A glutamate projects from one helix of the nucleoid-associated protein ANASTE_01665 of Anaerofustis stercorihominis, and the starting antibody Fv surrounds it with hydrogen bonds and a salt bridge. All structures and binding effects here are computed, not measured, and may be mistaken.

Target sequence: MAKGRMNGMGGGNMQGMMKQMQKMQADMERMQKELEETNYEATSGGGAVKAVVSGEKLVQSIEVDPDMLKEEDAEIICDMIAAAVNEALNKASSDANSKMGSLTGGLGGLNIPGL

Starting Fv: VH: QVQLQQSDAELVKPGASVKISCKASGYTFTNFNMHWAKQKPEQGLEWIGYIVPSAGTTKYNEKFKGKATLTADKSSSTAYMQLNSLTSEDSAVYFCKRRYLQHWGQGTTLTVSS VL: DIQMTQSPASLSVSVGETVTITCRASENIDDELAWYQQKQGKSPQLLVYAADILDDGVPSRFSGSGSGTQYSLKINSLQSEDFGSYYCQHDYDLPLTFGGGTRLEIK

That glutamate is E34, with R30, M31, K33 and E37 nearby on its helix. Binder residues are marked HC or LC for heavy or light chain and numbered sequentially along each; unmarked residues belong to the target. Each candidate is compared with the current lead, initially the starting Fv.

## HC 100 and LC 91

HC Y100 lies against R30, M31 and E34 and hydrogen-bonds to them, while LC D91 forms a salt bridge with R30. What happens with HC Y100L and LC D91W?

Predicted affinity decreases, and no reliable pose emerges. Losing polar contacts may matter, as may the tryptophan's bulk, but the edits cannot be separated.

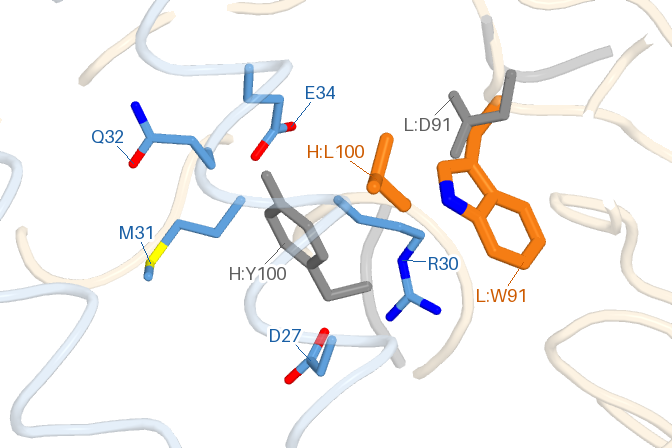
HC Y100L and LC D91W near R30, M31 and E34, with old side chains gray, new ones orange and target residues blue. The close-ups each come from a single predicted structure, whose polar contacts are dashed; the text goes by what most predictions agree on, which may be fewer bonds.

## Two CDR-L3 aspartates

LC D91 pairs with R30, whereas LC D93 sits near the like-charged E37. How do LC D91L and LC D93Y fare?

The candidate is a poorer predicted binder, with no dependable placement. Any relief of repulsion near E37 is apparently outweighed, perhaps by the lost salt bridge or added bulk.

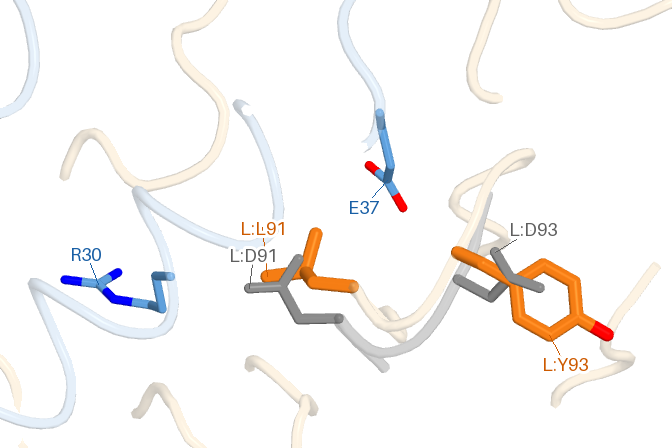
LC D91L and LC D93Y near R30 and E37.

## HC 33 and LC 93

HC N33 hydrogen-bonds to E34 and K99. What if HC N33D accompanies LC D93G, which removes the acid near E37?

The modelled interface deteriorates and the pose becomes uncertain. Aspartate cannot donate a side-chain hydrogen bond and would probably repel E34, though the glycine could also contribute.

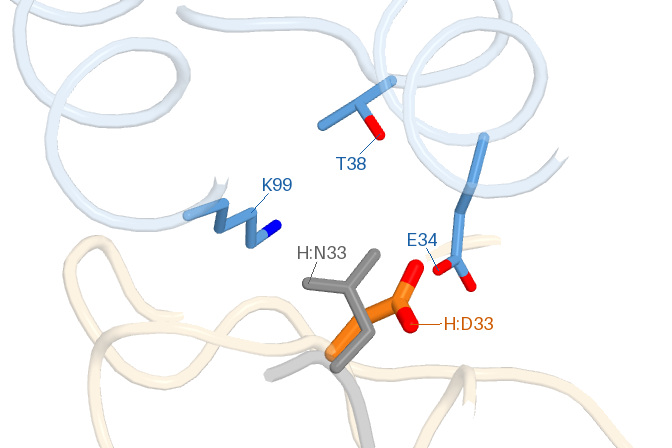
HC N33D laid onto the earlier pose, near E34, T38 and K99.

## HC 33 and LC 92

HC N33 links E34 and K99, and the backbone of LC Y92 bonds to K33. What follows from HC N33Y with LC Y92D?

Predicted affinity is about the same. The pose shifts: HC Y33 rests on E37, HC H35 switches from E34 to E37, and LC D92 only grazes K33. New contacts seem to offset lost ones.

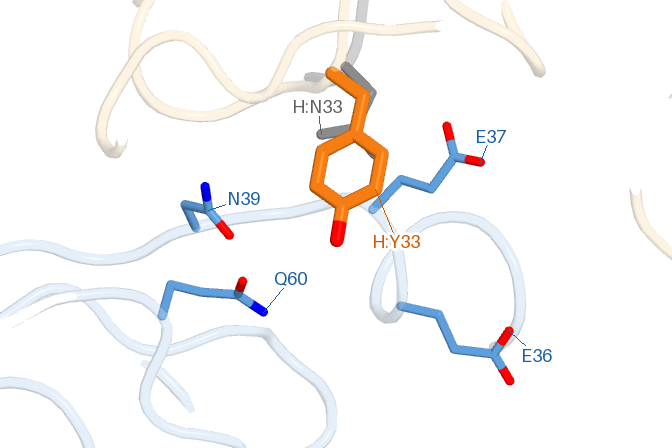
HC N33Y near E36, E37 and N39, with the old binder laid onto the new pose.

## HC 52 and LC 94

HC V52 scarcely reaches T38, D95 and K99, and LC L94 rests on E37. Do the larger side chains of HC V52L and LC L94F make a difference?

The modelled interface holds roughly level. The leucine meets Y40 and D95 and the phenylalanine stays on E37, but hydrogen bonds to E34 and K99 disappear elsewhere, possibly cancelling the extra packing.

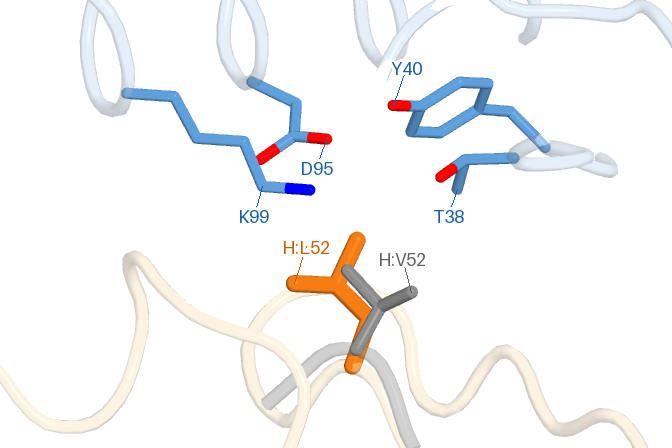
HC V52L near T38, Y40, D95 and K99.

## HC 99

HC R99 forms salt bridges with E34 and E37. Can HC R99K do the same job?

Predicted affinity decreases, with no trustworthy pose. Positive charge alone evidently does not suffice in this design; lysine may fit the surrounding geometry less well.

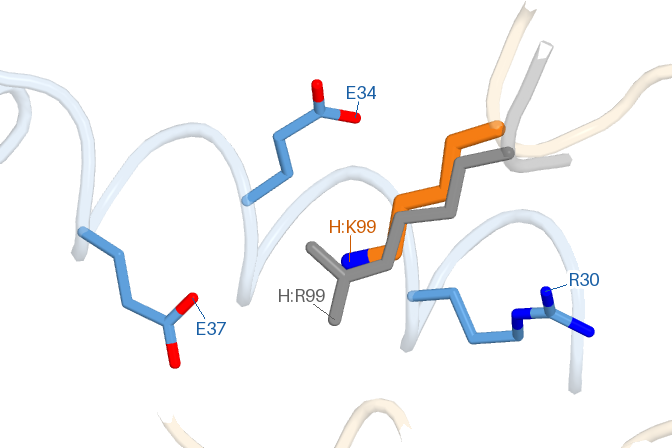
HC R99K near R30, E34 and E37.

## HC 52 and LC 56

HC V52 only brushes T38, D95 and K99, as LC D56 does K19 and K23. What about HC V52L with LC D56N?

This is a poorer predicted binder that finds no convincing pose. Since the leucine was tolerated in another pairing, suspicion falls on removing an acid near the target's lysines.

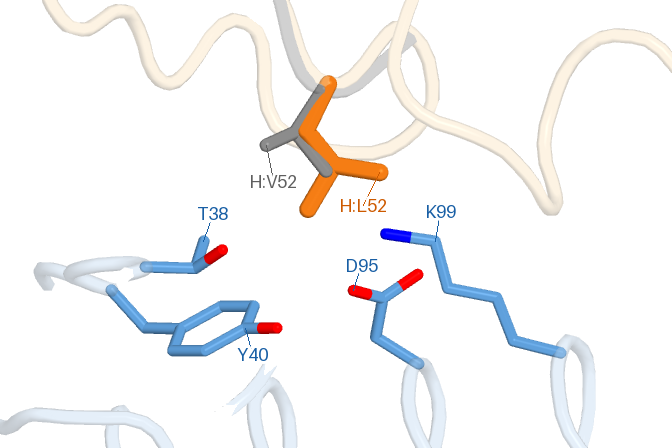
HC V52L laid onto the earlier pose, near T38, Y40, D95 and K99.

## HC 100

HC Y100 hydrogen-bonds to E34 and the backbones of R30 and M31, and packs against them. What does HC Y100P do?

Predicted affinity increases greatly, and this becomes the current lead. Proline keeps the packing on R30 and M31, while HC Y50 and HC K59 gain hydrogen bonds to E37 and the clash of charges at LC D93 disappears. A compact ring that restrains CDR-H3 may let the whole Fv sit better.

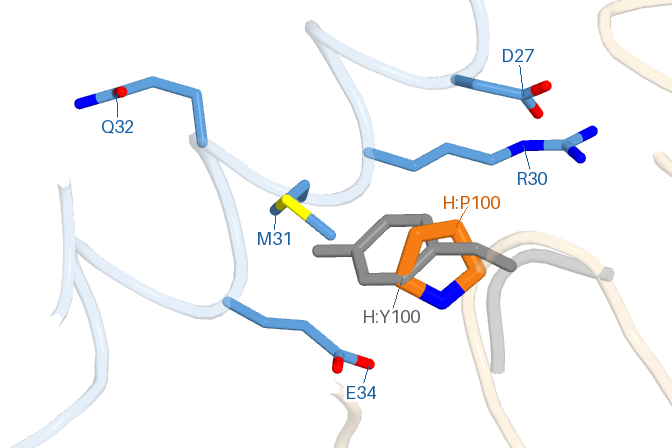
HC Y100P near D27, R30, M31 and E34.

## HC 55 and HC 57

HC A55 sits against Y40, and HC T57 contacts T38 and N39, bonding to the latter's backbone. How do HC A55S and HC T57S compare?

The modelled interface deteriorates. HC S57 keeps the backbone bond, but both positions lose packing. A hydroxyl may suit the Y40 ring less well than alanine's bare methyl.

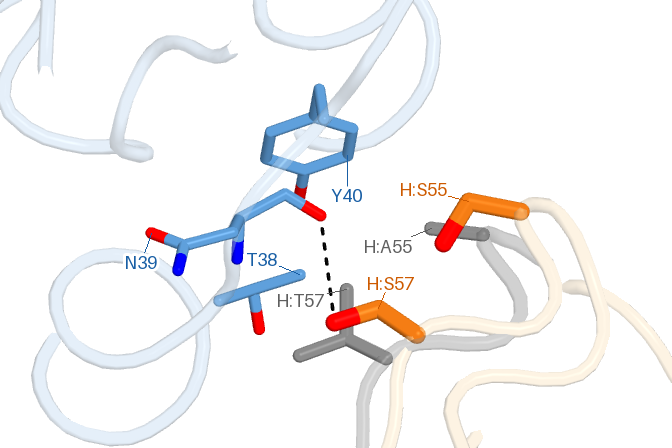
HC A55S and HC T57S near T38, N39 and Y40.

## LC 32

LC E32 forms a salt bridge with K33. What is the effect of LC E32G?

Predicted affinity hardly moves, although glycine makes no lasting contact. The bridge may be worth little because water can satisfy both charges.

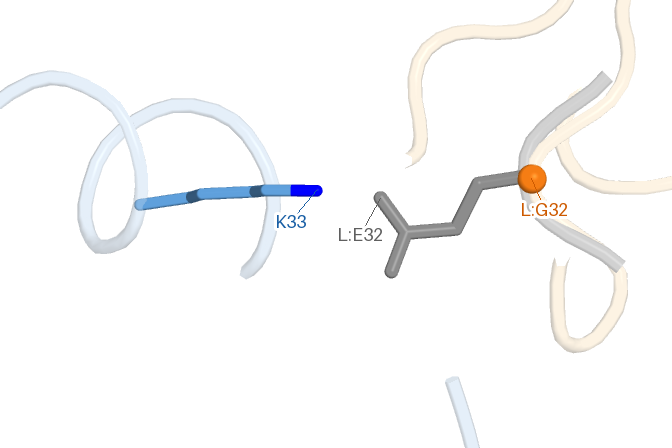
LC E32G near K33.

## LC 91

LC D91 pairs with R30, and its backbone bonds to K33. What does LC D91V change?

The candidate is a comparable predicted binder. The valine's backbone bonds to R30, while some packing is lost elsewhere. An acid here appears dispensable in this lead, so charge loss may not explain the earlier tryptophan and leucine results.

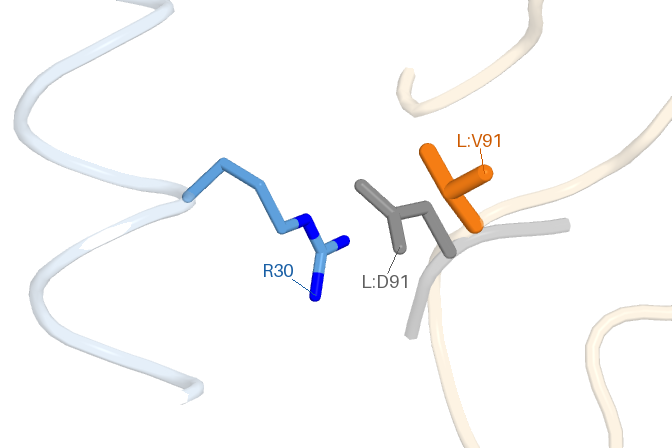
LC D91V near R30.

## HC 57 and HC 102

HC T57 contacts T38 and N39, while HC Q102 has no steady partner. Where do HC T57S and HC Q102E take the design?

The modelled interface improves, and both edits enter the current lead. The serine retains threonine's contacts, the glutamate forms a salt bridge with R30, and HC P100 gains packing on L103. The new charge pair is a plausible cause, though neither edit is tested alone.

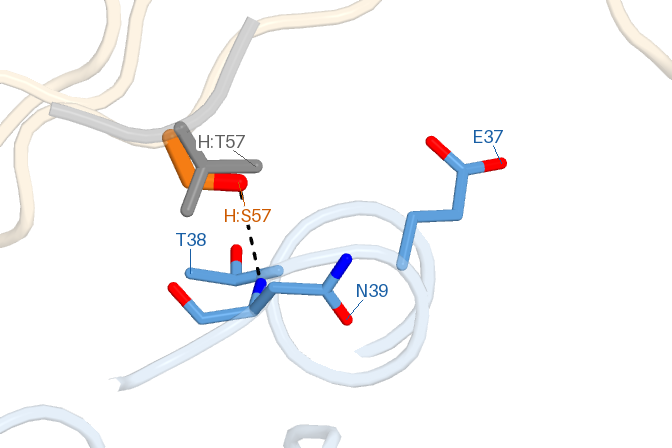
HC T57S near E37, T38 and N39.

## LC 30 and LC 56

LC D30 just brushes A2, and LC D56 now forms a salt bridge with K23. What comes of LC D30E with LC D56I?

Predicted affinity decreases. The glutamate finds no stable contact, and isoleucine leans on K23 without balancing its charge, while LC I53 loses its own contact there. As with the earlier asparagine, this hints that LC 56 prefers an acid.

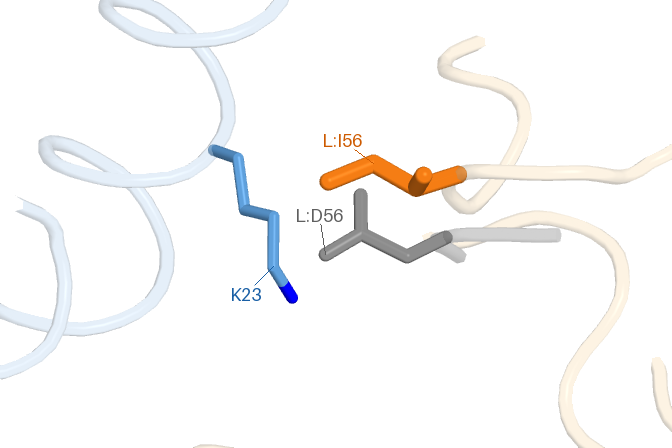
LC D56I near K23.

## LC 32 and LC 53

LC E32 pairs with K33, and LC I53 lies against Q22 and K23. How does the Fv respond to LC E32V and LC I53E?

It is a much poorer predicted binder. The pose shifts, bringing the valine to M1 and the glutamate to R5, and CDR-H2 loses contacts with T38, N39 and K99. Because glycine was tolerated at LC 32, replacing the nonpolar isoleucine is the likelier cause.

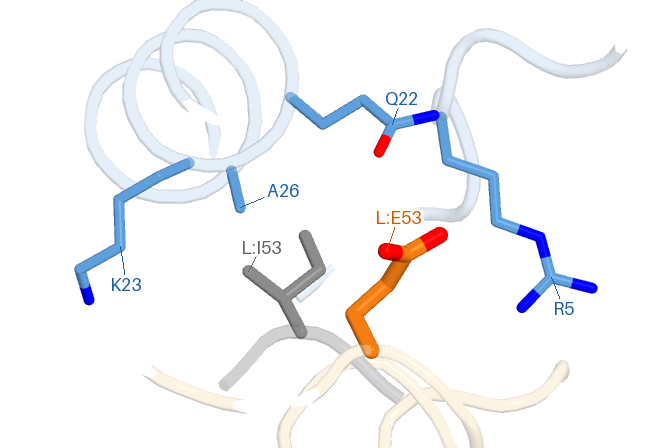
LC I53E near R5, Q22, K23 and A26.

## LC 94

LC L94 rests on E37. Does LC L94P alter the fit?

Predicted affinity stays much the same. Proline hardly reaches E37, and HC K59 loses its bond to that residue's backbone, suggesting these contacts contribute little.

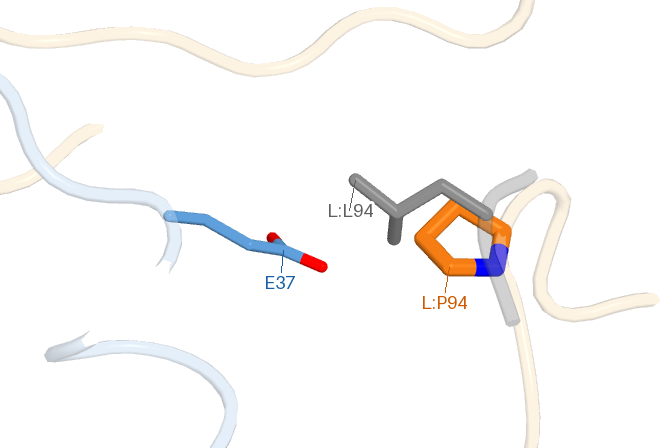
LC L94P near E37.

## HC 52 and LC 91

HC V52 now packs against T38, while LC D91 pairs with R30 and bonds to K33 through its backbone. What do HC V52N and LC D91E bring?

Predicted affinity increases, and the current lead takes both edits. Asparagine hydrogen-bonds to T38, D95 and K99, although HC N33 and HC S54 release K99, and the glutamate preserves the R30 bridge. An amide that both donates and accepts bonds plausibly suits this polar patch, but its share of the gain is unknown.

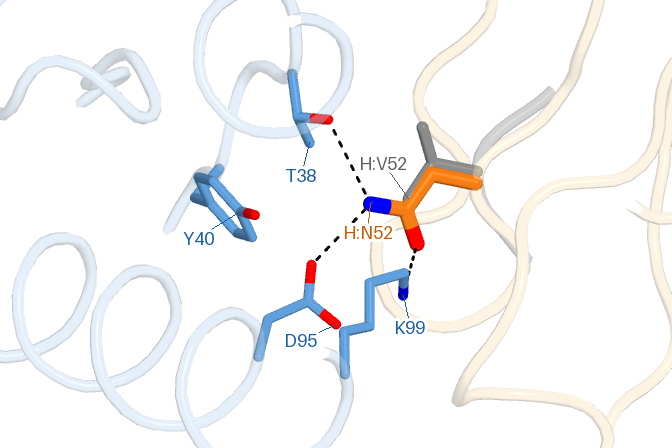
HC V52N near T38, Y40, D95 and K99.

## HC 99 and LC 94

HC R99 pairs with E34 but also presses against the like-charged R30, and LC L94 rests on E37. What results from HC R99T with LC L94P?

The modelled interface is essentially level. Both new residues make only glancing contact. Losing attraction and repulsion together may balance out, whereas the earlier lysine kept the charge and was tested in a different background.

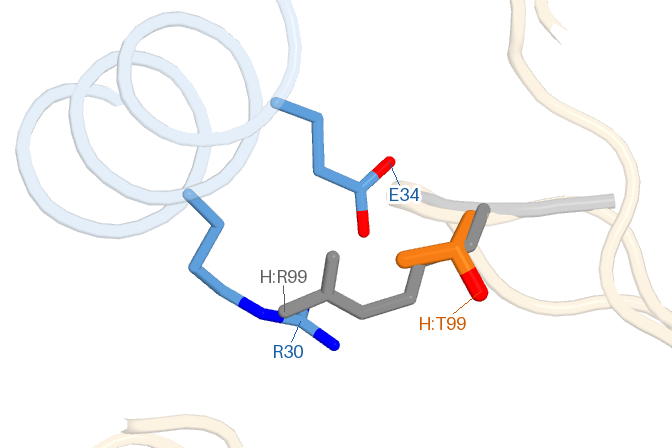
HC R99T near R30 and E34.

## Returning to HC 100

HC P100 nestles against D27, M31 and L103. With its surroundings now edited, how does HC P100Y fare?

The result is a poorer predicted binder. Tyrosine recovers its hydrogen bonds, but HC N52 loses T38 and LC D93 again approaches E37. Its bulk seems to secure local contacts at the expense of the wider fit.

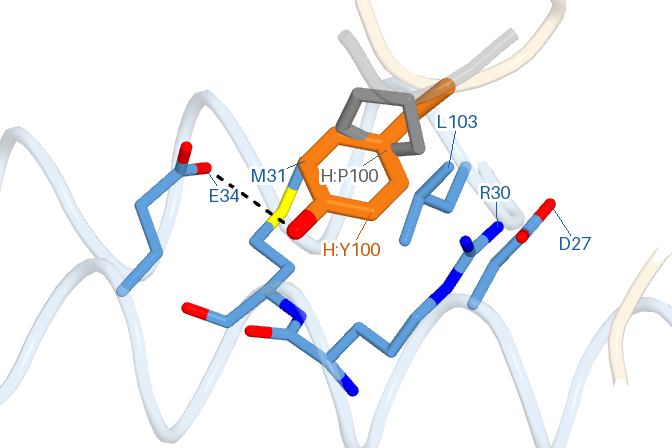
HC P100Y near D27, R30, M31, E34 and L103.

## What the target wants

The best design carries HC V52N, HC T57S, HC Y100P, HC Q102E and LC D91E. It is a far better predicted binder than the start, with a confidently modelled interface.

Final Fv: VH: QVQLQQSDAELVKPGASVKISCKASGYTFTNFNMHWAKQKPEQGLEWIGYINPSAGSTKYNEKFKGKATLTADKSSSTAYMQLNSLTSEDSAVYFCKRRPLEHWGQGTTLTVSS VL: DIQMTQSPASLSVSVGETVTITCRASENIDDELAWYQQKQGKSPQLLVYAADILDDGVPSRFSGSGSGTQYSLKINSLQSEDFGSYYCQHEYDLPLTFGGGTRLEIK

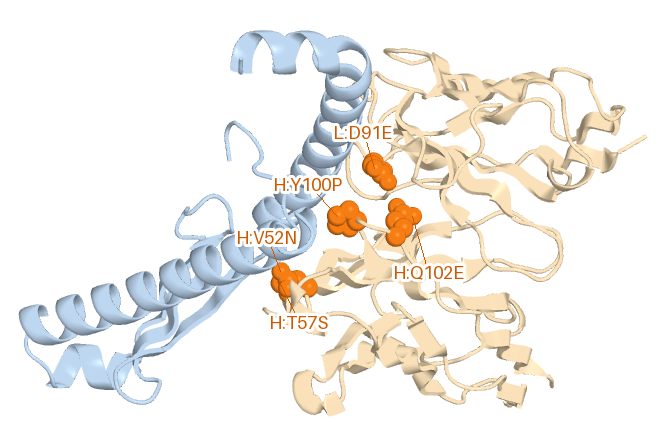
The final complex, with the target pale blue, the binder pale orange and side chains that differ from the start as orange spheres.

Most clearly, the predictions favor compact proline over tyrosine at HC 100, against M31 and L103. They place hydrogen-bond donors at HC 33 and HC 35 for E34, and acids at HC 102 for R30 and LC 56 for K23. They also favor an amide at HC 52 among T38, D95 and K99, and nonpolar side chains at HC 55 against Y40 and LC 53 against K23. These preferences are less certain, resting on paired edits or contacts alone.

LC 32, LC 91 and LC 94 tolerate some substitutions, so a visible contact need not be essential. The predictions caution against lysine at HC 99 and, more tentatively, an acid at HC 33 or LC 53, serine at HC 55, and removing the charge at LC 56.